# Mutating a nanobody against CutC

The target is CutC, a PF03932 family protein, possibly one domain of it: MFTFEACVKNLKEALKAEKLGANRIELCDNLSEGGTTPSYGTIIMAKQKLNIPIMVIVRPRGGDFLYSDVEFEIMKKEIELCKSLGIYGVVFGILNEDKNIDVKRTKDLVDLAKPMQVTFNMAFDEVYDKEKALEQLIKIGVDRVLTKGGAASATDGKEIIKNLIKKSNGKIIILPGGDITKNNYEAFGKYVGAEEFHGTKIVGKLD

The starting nanobody, numbered sequentially like the target: DVQLQASGGGSVQAGGSLRLSCVASQNVFSGGRNGWYRQVPGSQRERVALIDYGYSQYAGSVEGRFTISRDNAKNSIYLQMNNLKPEDSAVYYCRAVYNSAYWGQGTQVTVSS

This is the structural model for those sequences.
Amino acid sequence: MFTFEACVKNLKEALKAEKLGANRIELCDNLSEGGTTPSYGTIIMAKQKLNIPIMVIVRPRGGDFLYSDVEFEIMKKEIELCKSLGIYGVVFGILNEDKNIDVKRTKDLVDLAKPMQVTFNMAFDEVYDKEKALEQLIKIGVDRVLTKGGAASATDGKEIIKNLIKKSNGKIIILPGGDITKNNYEAFGKYVGAEEFHGTKIVGKLD
Amino acid sequence: DVQLQASGGGSVQAGGSLRLSCVASQNVFSGGRNGWYRQVPGSQRERVALIDYGYSQYAGSVEGRFTISRDNAKNSIYLQMNNLKPEDSAVYYCRAVYNSAYWGQGTQVTVSS
Repeated sequence: MFTFEACVKNLKEALKAEKLGANRIELCDNLSEGGTTPSYGTIIMAKQKLNIPIMVIVRPRGGDFLYSDVEFEIMKKEIELCKSLGIYGVVFGILNEDKNIDVKRTKDLVDLAKPMQVTFNMAFDEVYDKEKALEQLIKIGVDRVLTKGGAASATDGKEIIKNLIKKSNGKIIILPGGDITKNNYEAFGKYVGAEEFHGTKIVGKLD
Repeated sequence: DVQLQASGGGSVQAGGSLRLSCVASQNVFSGGRNGWYRQVPGSQRERVALIDYGYSQYAGSVEGRFTISRDNAKNSIYLQMNNLKPEDSAVYYCRAVYNSAYWGQGTQVTVSS
């Protein structure tokens, strides 16, 4: 069987996604900007109302993944909040200007997040050497990498995703996202060897 | 150097029950994603049950009939299989994910009609 992570923009969508068979939620705000950290009230009500695991996006703004010291401090405070609420996991990504993983700050956030699960977000798709980045994320202790294989969609990136799954050797979960729906996940998953999928339409329409 | 030992397979008539056990040589089931997979000859190995901390998930073909559980004190996971059908016949593998992926050697389940 497969595990479905629904990317949702509010509590209403989260509740509908659970009803439609989602196994996990990524709780976001501002999906038009690729998702930003949802409000405290949204997080706590989602924790109370849902019976499936919740991943909270920790992303202070849309745009690039080159965060200032103040933005990094915001991210730390959001992770501390999620941890205090008993949230299942958090999602974030930080890059250096050279389009590599910011290894030090990523490790600092992963260590802060424990024992919560951590997904490295689609910032991974901007990295030039994805195999090196994957090895770095494994060493840091990241649990999942959200990716569309550096392409416009997961389907377009399927060869890279298949290679990443092979290289991971089960040490980290490659989480395909980007235009994966209830209509295409099964053939895609069997081809690349994925067991988990991420999408706004992975369990059907939520609006 | 983690070893997983799967046991509890065997032959049973349709409608019967079996309980599979998987014992790890170290504590690898307490914090990771753990599961049971099955494989028939000529097919890909499929995940039939998952336990992820306090959450469980099942393949539709076994939902309501199979139950995964964990005993951290014994470094073990289990698969209770009720109302078995001939199509459940397969080699069953346990899996742990901790600092690496570990597989048991498998235990054969054969369900006769």

Structures, and judgments of whether a mutation strengthens, weakens or maintains binding, are computed rather than measured.

## Arg33Asp, Asp52Glu and Tyr55Phe

The first variant puts aspartate in place of the binder's Arg33 (CDR1), glutamate in place of Asp52 and phenylalanine in place of Tyr55 (both CDR2). Arg33 forms a salt bridge with target Glu196 but lies near the like-charged Arg144. Asp52 hydrogen-bonds to target Tyr88, and Tyr55 rests against target Ile52, Pro53 and Tyr88.

Predicted affinity falls. No reliable pose emerges, and the blame cannot be divided among the mutations.

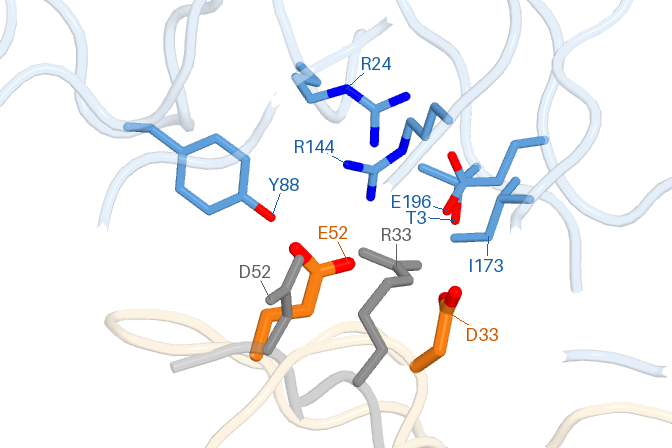
Arg33Asp and Asp52Glu near target Tyr88, Arg144 and Glu196, with old side chains gray, new ones orange and target residues blue. These views use one predicted model apiece and draw its polar contacts as dashes; the text counts only contacts that most of the models share.

## Gly31Phe

Phenylalanine goes in place of CDR1's Gly31, which has no stable target contact.

Predicted affinity falls, and the binding geometry becomes uncertain. Contacts offer no explanation.

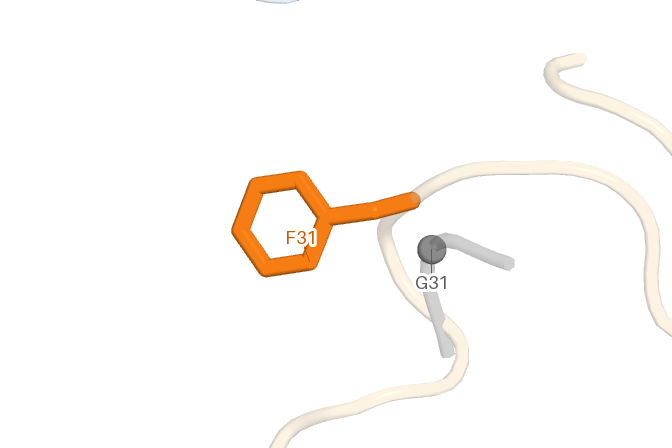
Gly31Phe, with no target residue near enough to draw.

## Gly31Phe, Asp52Tyr and Asn99Arg

Phenylalanine in place of Gly31 now comes with tyrosine in place of Asp52 and arginine in place of Asn99 (CDR3). Asp52 bonds to target Tyr88, while Asn99 only grazes target Lys171.

Predicted affinity rises, and this variant becomes the incumbent, the best design so far. The pose shifts. Phe31 meets target Pro115 and makes a backbone hydrogen bond to Gln117, and Tyr52 lies against target Pro53 and Tyr88. Arg99 reaches target Lys114 and Gly141, with a backbone hydrogen bond to Asp143. The broader contact probably helps, although no single mutation can be credited. Phe31, unfavorable alone, apparently depends on its company.

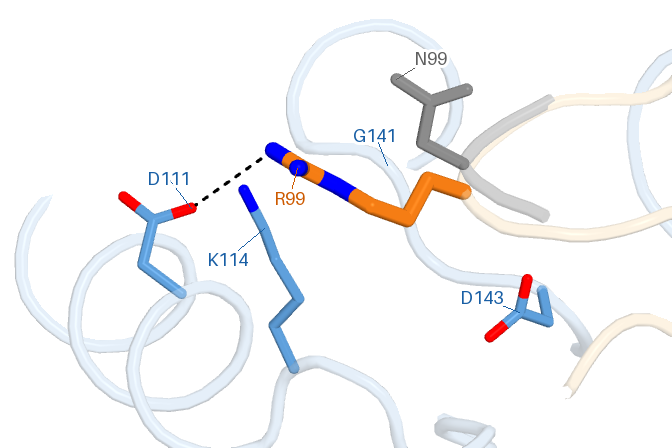
Asn99Arg beside target Asp111, Lys114, Gly141 and Asp143.

## Leu50Tyr, Ala59Trp and Arg99His

This variant has tyrosine in place of Leu50, tryptophan in place of Ala59 and histidine in place of Arg99. In CDR2, Leu50 rests on target Met1 and Ala59 brushes it; Arg99 holds its newly made contacts.

Predicted affinity falls sharply, leaving no trustworthy pose. Two larger rings may crowd target Met1, and histidine lacks arginine's reach.

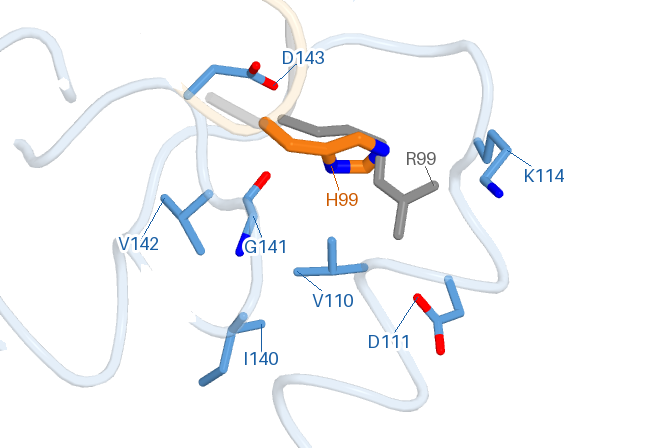
Arg99His near target Lys114, Gly141 and Asp143.

## Tyr53Phe and Tyr55Lys

CDR2 receives phenylalanine in place of Tyr53 and lysine in place of Tyr55. Tyr53 lies on target Pro53 and Tyr88 and hydrogen-bonds to Lys47 and the Gly86 backbone. Tyr55 bonds to target Asn23 and covers Ile52 and Pro53.

The result is a steep fall in predicted affinity, without a dependable pose. A flexible, charged lysine may be a poor substitute for a ring on this largely nonpolar patch.

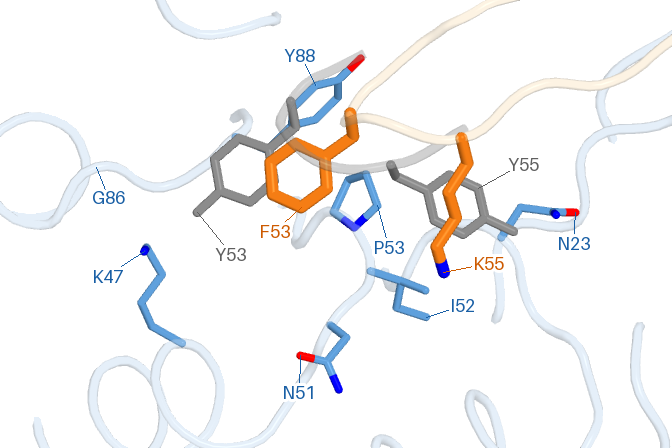
Tyr53Phe and Tyr55Lys among target Asn23, Lys47, Ile52, Pro53 and Tyr88.

## Tyr53Leu, Tyr98Met and Ala101Tyr

Leucine stands in place of Tyr53, methionine in place of Tyr98 and tyrosine in place of Ala101. Tyr53 sits on target Pro53 and Tyr88. In CDR3, Tyr98 rests on target Pro115 and bonds to its backbone, while Ala101 touches target Lys171.

Predicted affinity falls a long way, and the binder cannot be placed reliably. Losing two rings that lie against prolines could contribute, as could the bulk added at 101.

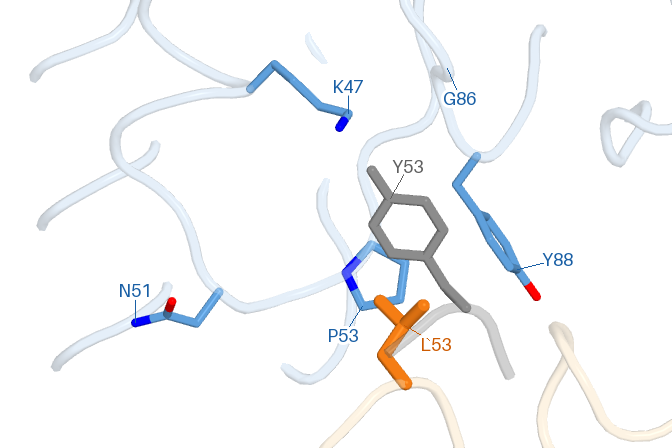
Tyr53Leu near target Lys47, Pro53, Gly86 and Tyr88.

## Tyr53Thr, Arg95Asp and Tyr98Leu

Here threonine goes in place of Tyr53, aspartate in place of Arg95 and leucine in place of Tyr98. The tyrosines rest on target Pro53 and Pro115, respectively. CDR3's Arg95 pairs with target Glu195 and bonds to the Gly170 backbone.

Again predicted affinity falls heavily, with no settled pose. Asp95 may turn attraction to target Glu195 into repulsion, though the other mutations could matter as much.

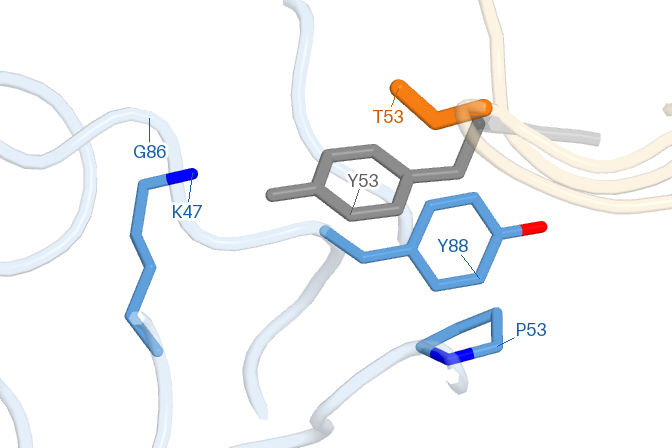
Tyr53Thr beside target Lys47, Pro53, Gly86 and Tyr88.

## Arg33Asp

Aspartate in place of Arg33 is now tested alone. The arginine bonds to target Thr3 and pairs with Glu196, but sits near the target's positive Arg24 and Arg144.

Predicted affinity rises, making this the incumbent. Asp33 forms a salt bridge with target Arg144 and a hydrogen bond with Tyr88. Relieving the repulsion between arginines seems to outweigh both the nearby negative Glu196 and the loss of binder Arg95's bridge to target Glu195. The first variant carried this same mutation, so a losing combination need not condemn its parts.

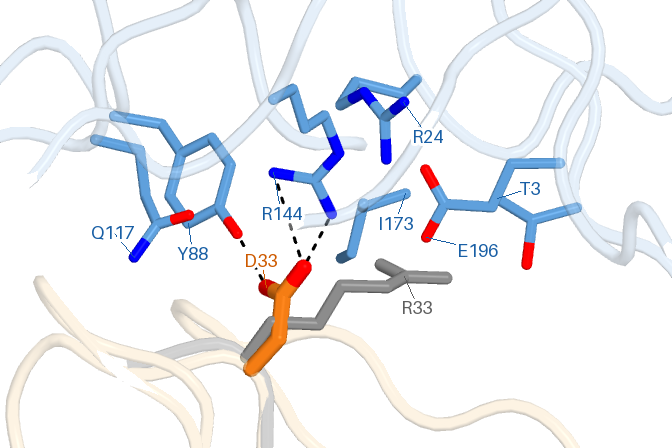
Arg33Asp among target Arg24, Tyr88, Arg144 and Glu196.

## Asp33Tyr, Tyr53Lys and Arg95Leu

The mutations are tyrosine in place of Asp33, lysine in place of Tyr53 and leucine in place of Arg95. Asp33 pairs with target Arg144, Tyr53 lies on target Pro53 and Tyr88, and Arg95 bonds to the target's Gly170 backbone.

Predicted affinity falls steeply and no credible pose remains. Giving up the salt bridge at 33 is one plausible cause.

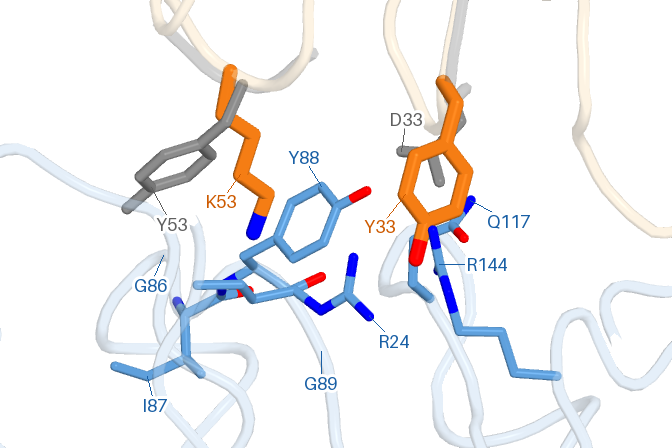
Asp33Tyr and Tyr53Lys near target Arg24, Gly86, Tyr88 and Arg144.

## Gly32Arg

Arginine goes in place of CDR1's Gly32, which lightly touches target Gln117.

A large fall in predicted affinity follows, with the pose unresolved. There may be no room for a long, positive side chain, or the loop may need glycine's backbone freedom.

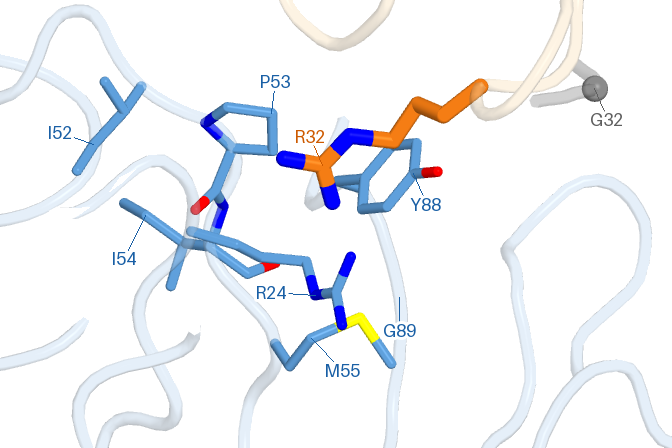
Gly32Arg near target Arg24, Pro53, Met55 and Tyr88.

## Tyr53Gly and Val97Phe

This variant carries glycine in place of Tyr53 and phenylalanine in place of Val97 (CDR3). Tyr53 contacts target Pro53, Tyr88 and the Gly86 backbone. Val97 touches target Ile173 and makes a backbone hydrogen bond to Gln117.

Predicted affinity rises substantially, and both mutations enter the incumbent. Phe97 keeps the backbone bond and spreads across target Asp143, Lys171, Ile172 and Ile173, while Gly53 hardly reaches the target. Binder Arg47 loses a salt bridge to target Glu195, and binder Arg95 and Ala101 also lose contacts. The ring probably fills space that valine left empty, but neither mutation is isolated. Tyr53 is dispensable here, which cautions against blaming its removal for earlier falls.

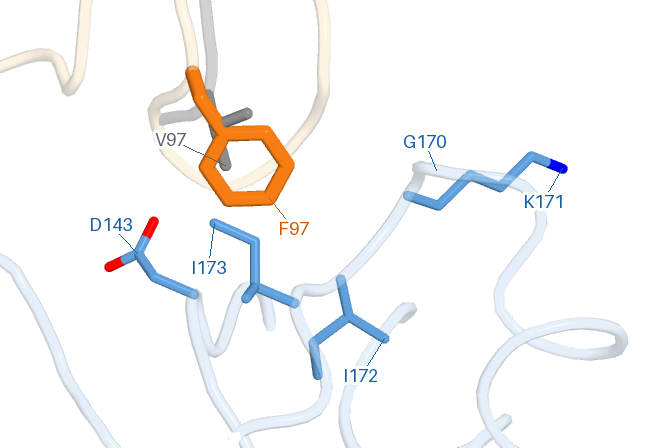
Val97Phe against target Asp143, Lys171, Ile172 and Ile173.

## Tyr55Asn, Tyr98Ile and Arg99Ala

Asparagine goes in place of Tyr55, isoleucine in place of Tyr98 and alanine in place of Arg99. Tyr55 covers target Asn23, Ile52 and Pro53, and Tyr98 covers target Pro115. Arg99 lies along target Val110, Lys114 and Gly141, bonding to the Val110 backbone.

Predicted affinity falls markedly, and the pose is unreliable. Shrinking three contacting side chains together probably removes too much buried surface.

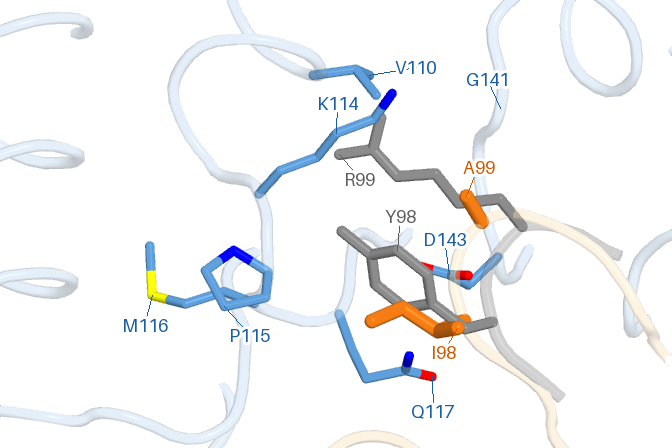
Arg99Ala and Tyr98Ile near target Val110, Lys114, Pro115 and Gly141.

## Tyr58His and Arg99Trp

Histidine in place of Tyr58 accompanies tryptophan in place of Arg99. CDR2's Tyr58 just brushes target Met1, whereas Arg99 extends to the target's Val110 backbone.

The fall in predicted affinity is large, and no convincing pose appears. Position 99 is the likelier cause, since a rigid ring may not follow arginine's slender path.

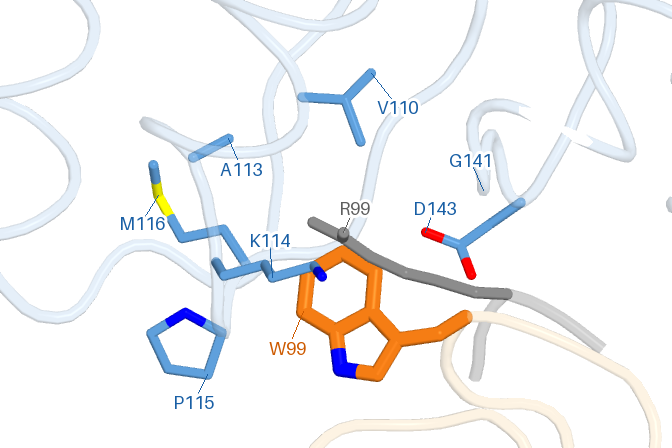
Arg99Trp beside target Val110, Lys114, Pro115 and Gly141.

## Tyr55His

Histidine goes in place of Tyr55, which bonds to target Asn23 and rests on Ile52 and Pro53.

Predicted affinity is essentially unchanged, and the incumbent keeps tyrosine. His55 reproduces those contacts, although framework Arg47 loses its hold on target Met1 and Glu196. A flat ring able to hydrogen-bond appears sufficient here.

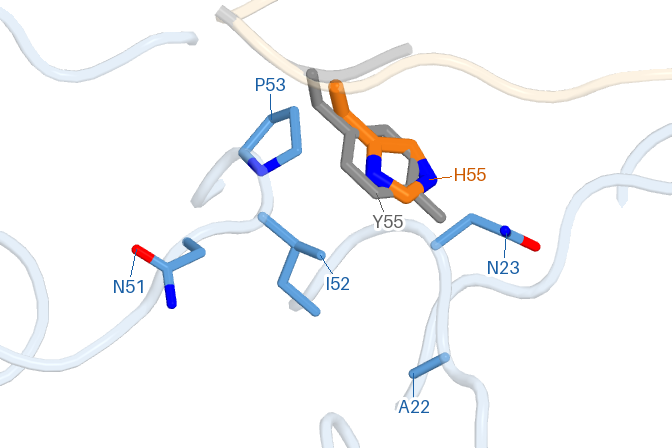
Tyr55His against target Asn23, Ile52 and Pro53.

## Phe97Glu

Glutamate goes in place of Phe97, which covers target Asp143, Lys171, Ile172 and Ile173.

Predicted affinity falls drastically, with no secure pose. Although target Lys171 offers a positive partner, a carboxylate likely fits badly against the isoleucines and the negative Asp143.

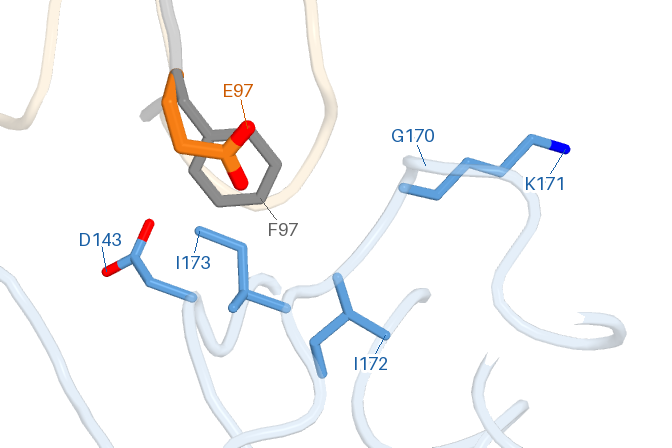
Phe97Glu among target Asp143, Lys171, Ile172 and Ile173.

## Ser100Phe

Phenylalanine goes in place of CDR3's Ser100, which skims target Lys171.

Predicted affinity falls, so serine stays. Phe100 finds no lasting partner, and binder Phe97 loses its backbone bond to target Gln117, suggesting that the extra bulk disturbs the loop.

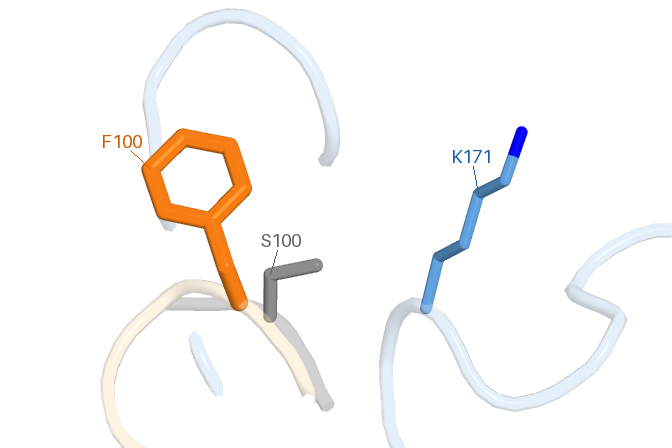
Ser100Phe near target Lys171.

## The resulting design

The best design overall carries Phe31, Asp33, Tyr52, Gly53, Phe97 and Arg99. Its interface is modelled with confidence, and its predicted affinity is far above that of the start.

Its sequence: DVQLQASGGGSVQAGGSLRLSCVASQNVFSFGDNGWYRQVPGSQRERVALIYGGYSQYAGSVEGRFTISRDNAKNSIYLQMNNLKPEDSAVYYCRAFYRSAYWGQGTQVTVSS

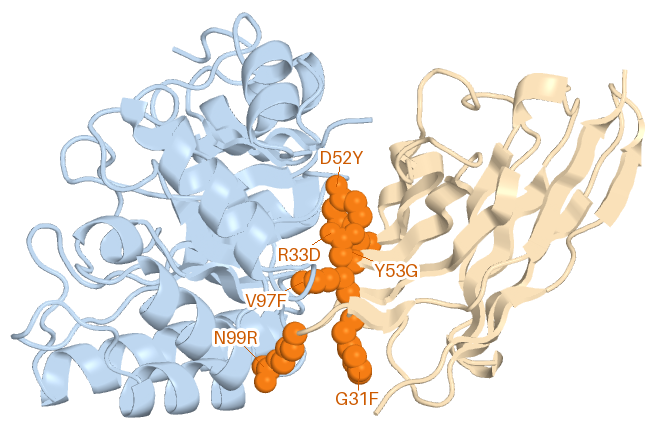
The final complex, with the target pale blue, the binder pale orange and the side chains that differ from the start as orange spheres.

## What the predictions favor

In CDR3, the predictions favor a large hydrophobic ring at 97 against target Ile172 and Ile173, and aspartate at CDR1 position 33 is favored opposite target Arg144. With evidence mainly from combined mutations, they also favor arginine at 99 reaching the target's Val110 backbone, aromatics at 31 and 98 on target Pro115, and tyrosine at 52 on target Pro53 and Tyr88.

Position 55 accepts tyrosine or histidine beside target Asn23, and 53 can do without a side chain. Binder Arg47, Leu50 and Gln57 gather around target Met1, with Arg47 also pairing with Glu196, though none is tested alone.

The predictions argue against negative charge at 97, arginine at 32 or 33, and a bulky ring at 100 that gains no contact.